Biochemist: A tyrosine, the only aromatic residue in the site, sits on a helix beside an exposed strand. The target is a DUF2188 domain-containing protein from Pseudomonadales: METYHITREANRWLLREEGDPRVLIETASREAALEQARDYMKLRTATVKVHGSDGEVEEERHYPQEQNPRATGG

The binder is a nanobody, numbered sequentially rather than by an antibody scheme, and it starts as: EVQLVESGGGVVQPGRSLRLSCAASGFTIGDYYMHWVRQAPGKGLEWIGNIDFNGNTNYNPSLKSLVTISRDDSTNTLYLQMNSLRAEDTAIYYCARGYAADGNLLKWGKGTLVTVSS

Predicted complex (target, then binder):
Amino acid sequence: METYHITREANRWLLREEGDPRVLIETASREAALEQARDYMKLRTATVKVHGSDGEVEEERHYPQEQNPRATGG
Amino acid sequence: EVQLVESGGGVVQPGRSLRLSCAASGFTIGDYYMHWVRQAPGKGLEWIGNIDFNGNTNYNPSLKSLVTISRDDSTNTLYLQMNSLRAEDTAIYYCARGYAADGNLLKWGKGTLVTVSS
């Protein structure tokens, strides 16, 4: 199982795998990053930690998607 | 729902210019990296360039002097301006929404055929 992070840097929202500096997704909004992360994770088993604008983890999304009881809201 | 529709292709003479359009629906193109890619008959895919959500463009170095990518956020439309067309520019041209600057492309249009022939 792999862990990923969605974080904000300036005016960009980024998806990275934990421990890997490569940017996998880069968008202008949190919502766009989440949409693209969902597509990216379609065939993966992973946890995505979603950080707020203050840098704290605000939610976790688990893939496959049936493991995300609140993820479709945000 | 997310759709990309290219238009503006056709038969053009060598030396002419052509502008292709890519109409996007179901998302705001200004929030994503948007790319142009082409495929000549019997060839692999060739990346042309992209535009980021701040309007900065990056181009395939071999095509940089011949192409310009732009975006109109009010019409949610991506453009590719091509100049000094030659027979080797004959290809199907696609627009695509990418994950990042140089990552995998997520959604593709159906393409528009450009044929450069005298």
């Amino acid at each position: 199982m792999e862990t990923y992070h969605i974080t904000r840097e300036a005016n960009r929202w980024l998806l990275r795998e934990e421990g890997d500096p490569r940017v996998l997704i880069e968008t202008a909004s949190r919502e766009a990053a989440l949409e693209q992360a969902r597509d990216y994770m379609k065939l993966r088993t992973a946890t995505v930690k979603v950080h707020g604008s203050d840098g704290e983890v605000e939610e976790e999304r688990h893939y496959p998607q049936e493991q995300n009881p609140r993820a479709t809201g945000g | 729902e997310v759709q990309l529709v290219e238009s503006g292709g056709g038969v053009v003479q060598p030396g002419r210019s052509l502008r292709l359009s890519c109409a996007a629906s179901g998302f705001t193109i200004g929030d994503y990296y948007m790319h142009w890619v082409r495929q000549a008959p019997g060839k692999g895919l060739e990346w042309i360039g992209n535009i980021d959500f701040n309007g900065n463009t990056n181009y395939n170095p071999s095509l940089k002097s011949l192409v310009t990518i732009s975006r109109d956020d009010s019409t949610n439309t991506l453009y590719l301006q091509m100049n000094s067309l030659r027979a080797e520019d004959t290809a199907i041209y696609y627009c695509a929404r990418g994950y990042a600057a140089d990552g995998n492309l997520l959604k593709w249009g159906k393409g528009t055929l450009v044929t450069v022939s005298s």

How do the two meet?

Structural biologist: Every structure and binding outcome here is computed, not measured. The binder's Y99, in CDR3, pairs its backbone with the target's strand at E26 and lays its ring against I25, Q36 and that tyrosine, Y40. The binder's R97 forms a salt bridge with E35 on the target's helix, while CDR1 and F53 of CDR2 cover the neighbouring surface.

Biochemist: The first round is A100N in the binder's CDR3. Is it worth it?

Structural biologist: Probably, yes. A gain in binding is predicted. Alanine rests against the target's I25, whereas asparagine hydrogen bonds to the backbone of V23 and L24. A small amide is a good partner for exposed backbone, which likely explains the gain. This variant becomes the parent, the design that further mutations are made on and compared with.

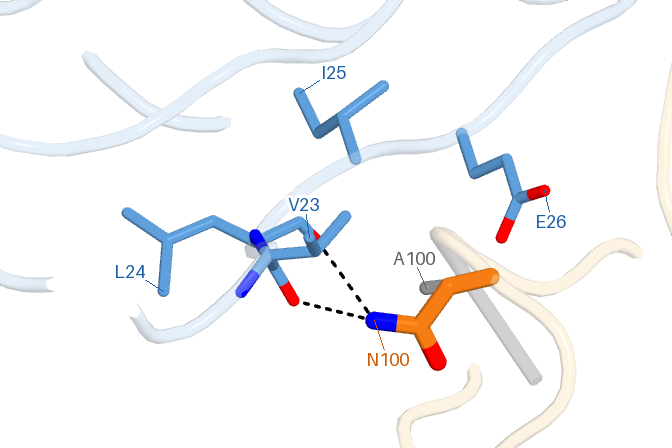
A100N, with the old side chain in gray, the new one in orange and target residues V23, L24, I25 and E26 in blue. The close-ups each come from a single predicted structure, whose polar contacts are dashed; a bond that most other predictions lack is treated as absent in the text.

Biochemist: Tell me plainly whether Y32H, in CDR1, helps or harms binding.

Structural biologist: It harms predicted binding badly. The tyrosine lies against the target's T27, A32 and Q36 and hydrogen bonds to E35. The smaller histidine may not make up for those contacts in this parent, but the variant cannot be placed reliably on the target. The parent keeps Y32.

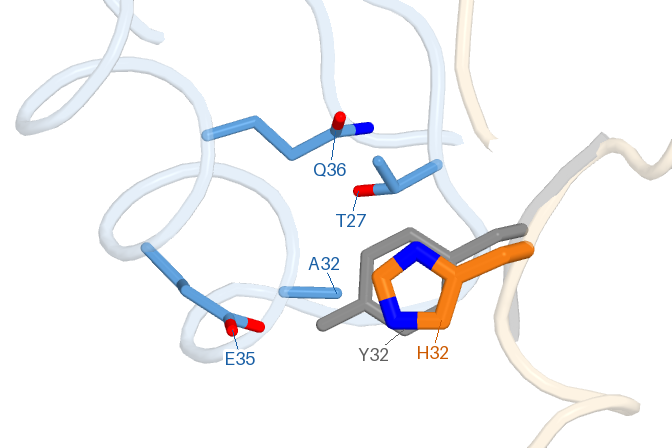
Y32H laid onto the parent's pose, with target residues T27, A32, E35 and Q36.

Biochemist: A quick check on Y99F with N100A, both in CDR3: gain, loss or wash?

Structural biologist: A large predicted loss. Alanine gives up the amide that bonds to the target's V23 and L24, and phenylalanine removes the hydroxyl from the ring beside I25, Q36 and Y40. No dependable pose emerges, and I can't divide the cost between the mutations. Neither is kept.

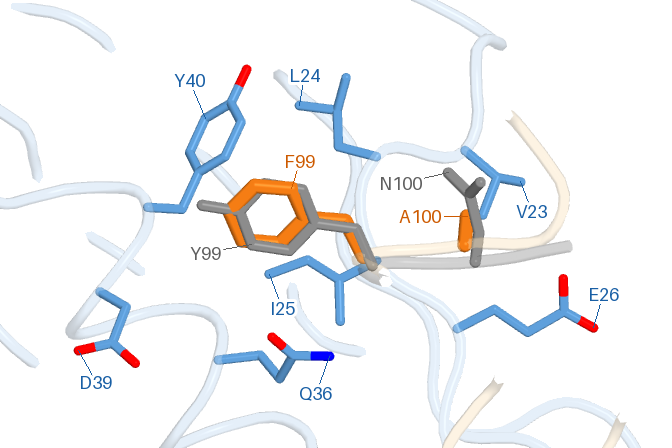
Y99F and N100A, with the target's V23 to E26, Q36, D39 and Y40.

Biochemist: Describe the consequence of L106G, further along CDR3.

Structural biologist: Improvement, as predicted. Leucine leans on Q36 and D39 of the target's helix, while glycine only grazes D39. Lost contact doesn't explain a gain by itself. Perhaps a greasy side chain suits that polar patch poorly, or glycine lets the loop settle. G106 joins N100 in the parent.

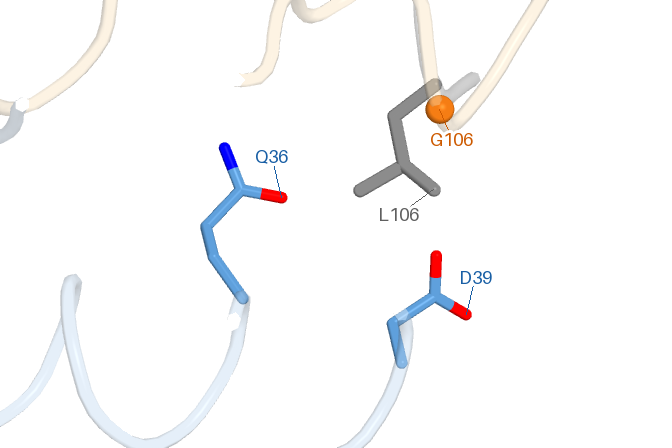
L106G beside the target's Q36 and D39.

Biochemist: What about D31Y in CDR1? Is that worth making?

Structural biologist: Not for binding; essentially no change is expected. Both residues touch the target's A28 and make a backbone-to-backbone hydrogen bond with it, and tyrosine adds contact with S29. The main chain probably does the useful work here. The parent keeps D31.

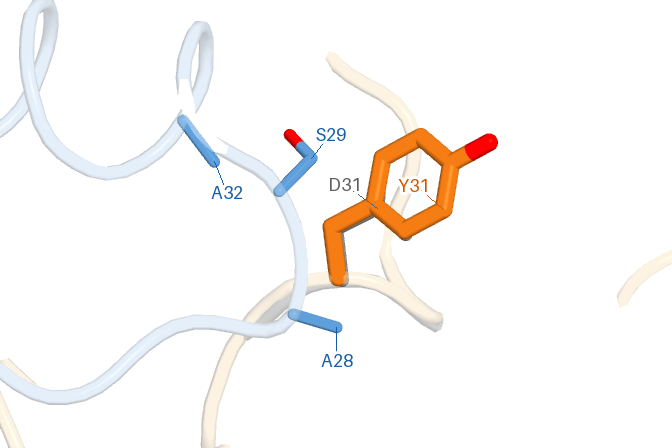
D31Y with the target's A28, S29 and A32.

Biochemist: Does F27Y in CDR1, together with N100E, help or harm?

Structural biologist: It harms, and heavily, by prediction. The binder's F27 only brushes the target's E35, whereas N100 bonds to the backbone of V23 and L24. Glutamate is longer and cannot donate hydrogen bonds as an amide does. That makes it a suspect, but there is no trustworthy pose, and F27Y could also disturb its own loop. Both are dropped.

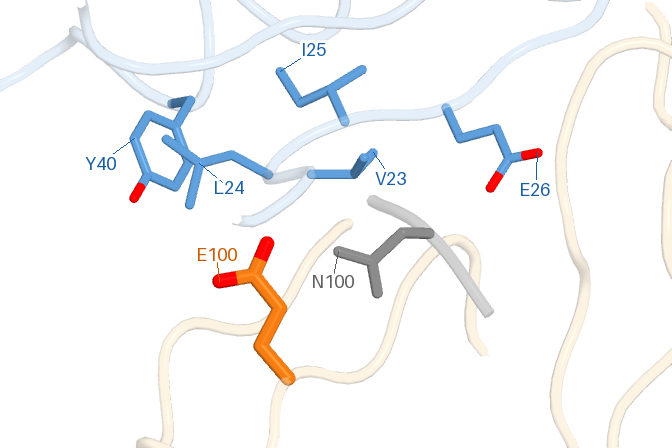
N100E laid onto the parent's pose, near the target's V23 to E26 and Y40.

Biochemist: Y99N with N100L: gain, loss or wash?

Structural biologist: Loss, and a steep one is predicted. In the parent, Y99 lies against the target's I25, Q36 and Y40 and now also hydrogen bonds to D39. The pair puts a small polar group at that partly hydrophobic spot and a hydrocarbon where N100 bonds to backbone. Either mismatch could matter, though the variant's placement is unresolved. The parent stands.

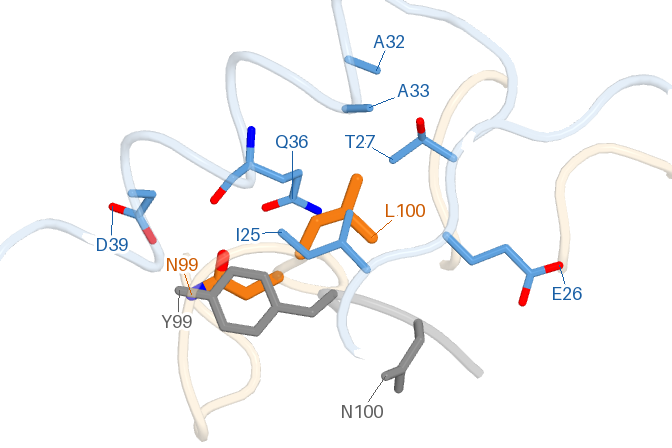
Y99N and N100L laid onto the parent's pose, with target residues including I25, E26, Q36 and D39.

Biochemist: A verdict on Y33L in CDR1 combined with N100D?

Structural biologist: Decline, predicted to be severe. The binder's Y33 rests on the target's E26 and, in this parent, hydrogen bonds to it, which a leucine side chain cannot do. Aspartate keeps asparagine's shape but trades its donor group for a negative charge. Without a credible pose, lost hydrogen bonding is only a plausible reason. Neither mutation goes forward.

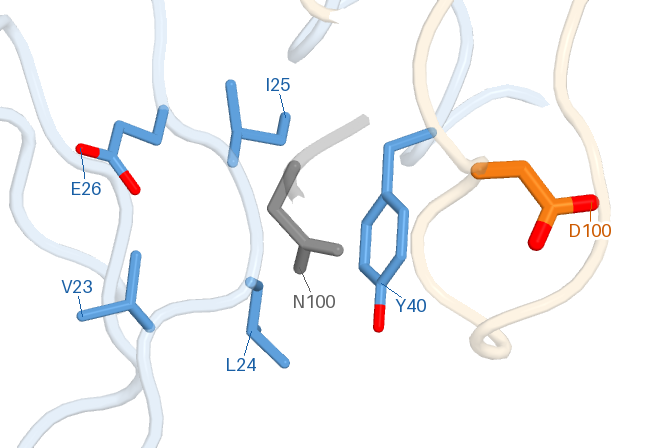
N100D laid onto the parent's pose, with the target's V23 to E26 and Y40.

Biochemist: Is Y99H worth it on its own?

Structural biologist: Probably not; binding is predicted to fall sharply. Histidine preserves the backbone pairing with the target's E26 and still touches I25 and Q36, but it loses the contact with Y40 and the hydrogen bond to D39. I infer that backbone pairing is not enough, and that a shorter, more polar ring fills the space by I25 and Y40 poorly. The parent is unchanged.

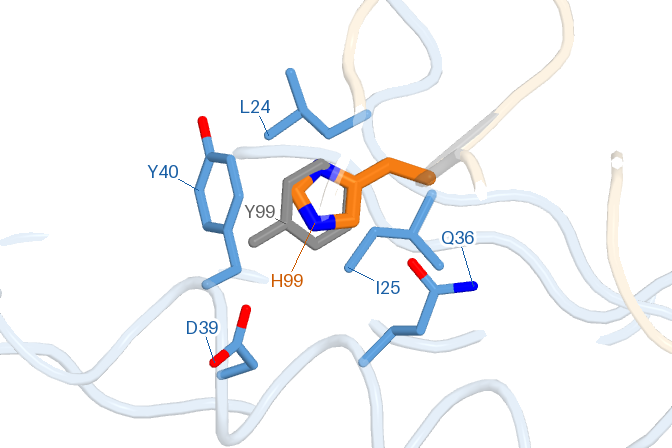
Y99H among the target's L24, I25, Q36, D39 and Y40.

Biochemist: This round pairs Y32H with Y99M. Plainly, does it help or harm?

Structural biologist: It helps, according to the prediction. Methionine keeps the backbone pairing with the target's E26 and reaches both I25 and Y40, though it gives up Q36 and D39. A flexible hydrophobic chain seems sufficient there. The binder's H32 loses the target's T27 and E35, stays against A32 and Q36, and gains a hydrogen bond to Q36. Nearby, the binder's D31 picks up a hydrogen bond to the target's S29 and contact with A32.

Y32H fares badly alone in the earlier parent, which has Y99 and L106, so its effect may depend on its surroundings. Y99M has no round to itself, so the credit belongs to the pair. Both enter the parent.

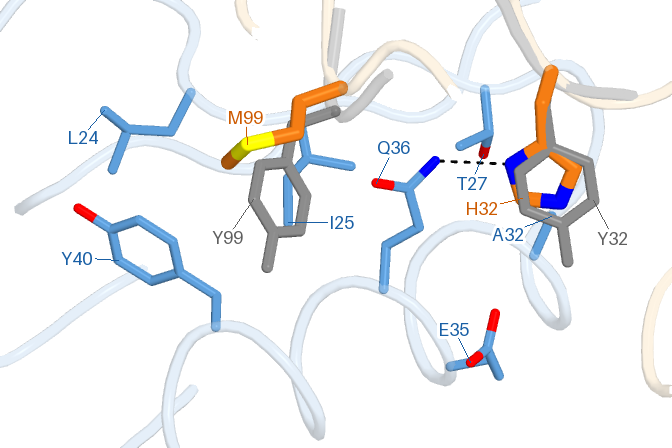
Y99M and Y32H, with target residues including I25, A32, E35, Q36 and Y40.

Biochemist: A quick check on N100P: gain, loss or wash?

Structural biologist: A major loss is computed. Asparagine here bonds to the backbone of the target's V23 and L24 and nestles against L24 and I25. Proline has no polar side chain and constrains the main chain right beside the binder's M99. Both effects could hurt, although the model finds no convincing arrangement to inspect. N100 stays.

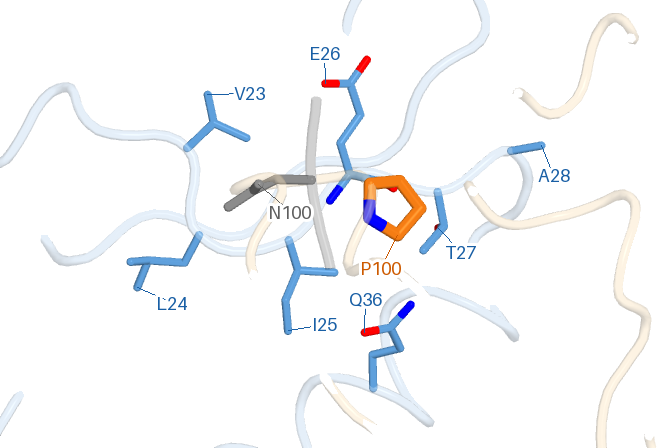
N100P laid onto the parent's pose, along the target's V23 to A28 and Q36.

Biochemist: Give me a verdict on Y33R in CDR1 with R97G in CDR3.

Structural biologist: Decline, a large one in the prediction. Glycine removes the side chain that forms the salt bridge with the target's E35 and lies along Q36. Arginine at binder position 33 could in principle pair with the target's E26, but no reliable pose supports that. The two effects can't be separated, and the parent keeps Y33 and R97.

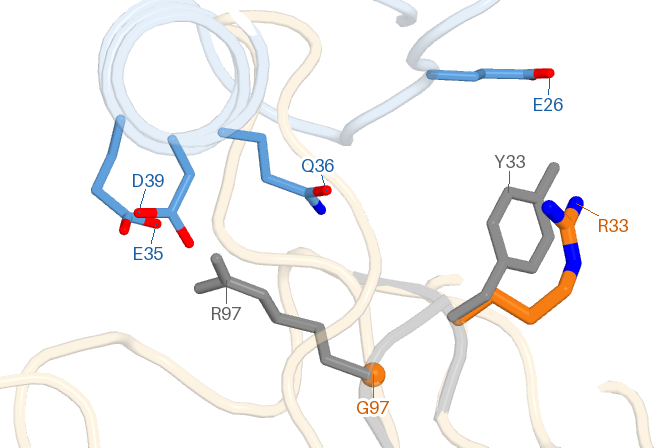
R97G and Y33R laid onto the parent's pose, with the target's E26, E35, Q36 and D39.

Biochemist: Would F53H in CDR2 plus M99E be worthwhile?

Structural biologist: Probably not; much weaker binding is expected. The binder's F53 spreads over the target's R12, E26, T27 and A28, and M99 meets I25 and Y40. Both hydrophobic side chains turn polar, and glutamate brings a negative charge toward an already acidic site. Those are possible causes only, since the complex is too uncertain to read. Both mutations are set aside.

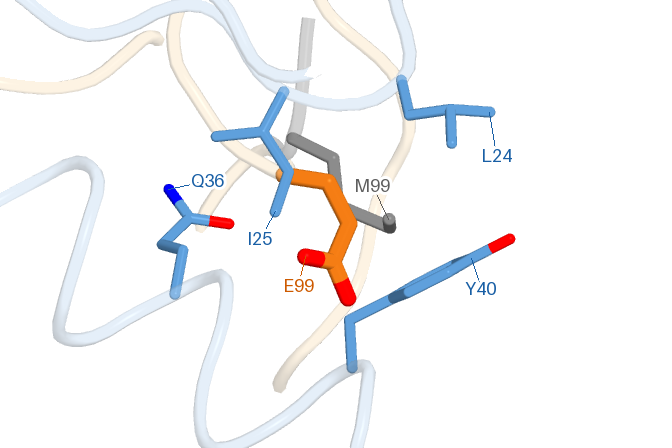
M99E laid onto the parent's pose, with the target's L24, I25, Q36 and Y40.

Biochemist: Does Y33H alone help or harm?

Structural biologist: It harms modelled binding greatly. This single mutation points to the tyrosine itself, with its ring contact and hydrogen bond to the target's E26. Histidine is also aromatic and can donate a hydrogen bond, so its shorter reach may be the trouble, but I have no firm pose to confirm that. Y33 remains.

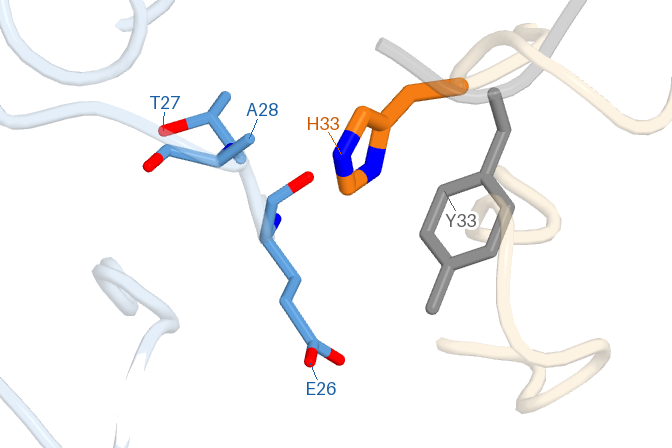
Y33H beside the target's E26, T27 and A28.

Biochemist: And Y33P: gain, loss or wash?

Structural biologist: Loss, again predicted to be large. Proline offers the target's E26 neither an aromatic face nor a hydroxyl, and it may distort CDR1. Where this variant would sit is unclear, and it is not kept.

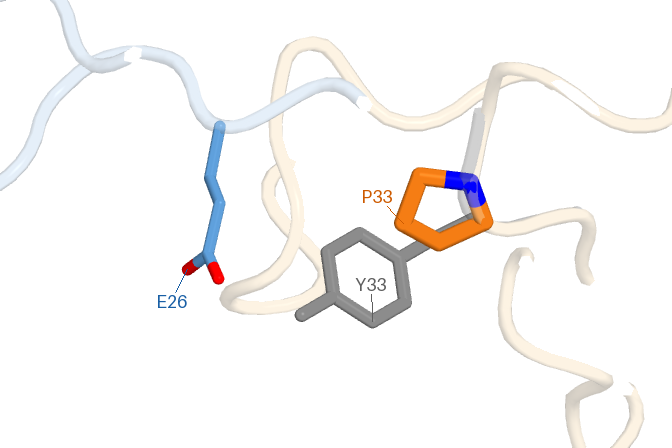
Y33P laid onto the parent's pose, next to the target's E26.

Biochemist: What follows from G98T in CDR3?

Structural biologist: Decline, and the computed drop is steep. The binder's G98 hydrogen bonds through its backbone to the target's Q36. A branched side chain may crowd that approach or disfavor a shape that glycine adopts easily, though no well-defined complex shows which. The parent keeps G98.

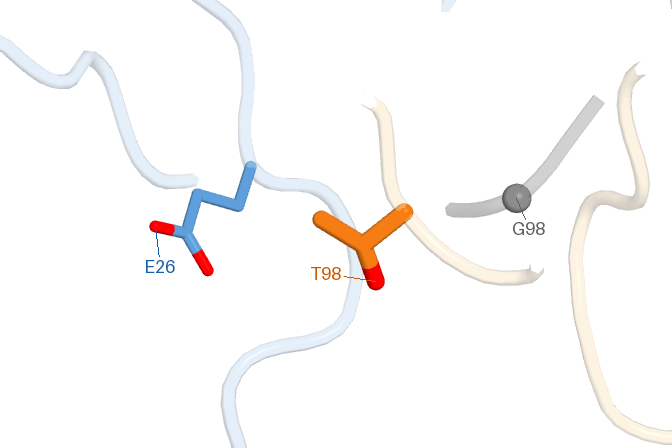
G98T with the target's E26.

Biochemist: Which design comes out best overall?

Structural biologist: The one carrying Y32H, Y99M, A100N and L106G: EVQLVESGGGVVQPGRSLRLSCAASGFTIGDHYMHWVRQAPGKGLEWIGNIDFNGNTNYNPSLKSLVTISRDDSTNTLYLQMNSLRAEDTAIYYCARGMNADGNLGKWGKGTLVTVSS

It is predicted to bind far better than the start, with moderate confidence in the modelled interface. In that model the binder's K107 also forms a salt bridge with the target's D39, although it lies close to the like charge of the target's K42.

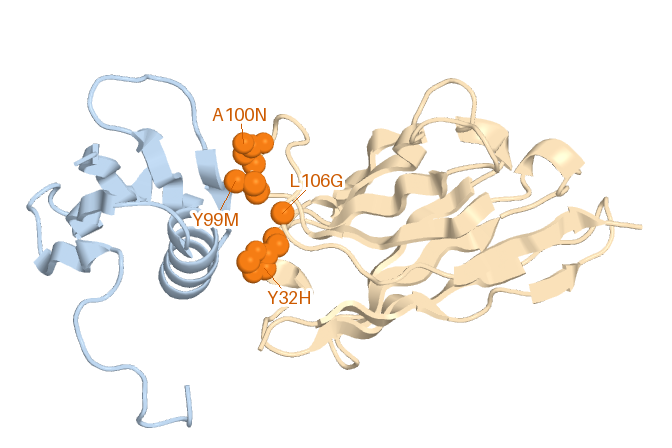
The whole final complex, with the target in pale blue, the binder in pale orange and the side chains that differ from the start as orange spheres.

Biochemist: So what does this target want from a binder?

Structural biologist: The predictions favor a binder that holds strand and helix together. Along the target's strand and its flanking loops, that means backbone pairing from binder positions 99 and 31 to E26 and A28, asparagine at 100 for the backbone of V23 and L24, and tyrosine at 33 for E26. Position 99 does best with a largely hydrophobic side chain long enough to meet the target's I25 and Y40.

On the helix, they favor glycine at binder position 98 beside the target's Q36, and glycine over leucine at 106. Histidine at 32 is favored only in the design that also has M99 and G106. The binder's R97 salt bridge and F53 ring look worth keeping, though each is changed only alongside another mutation, while position 31 accepts aspartate or tyrosine.

The predictions argue against replacing Y33, adding bulk at 98, or putting short polar or acidic side chains at 99. Every variant that gives up the amide at 100 is also predicted to bind far worse.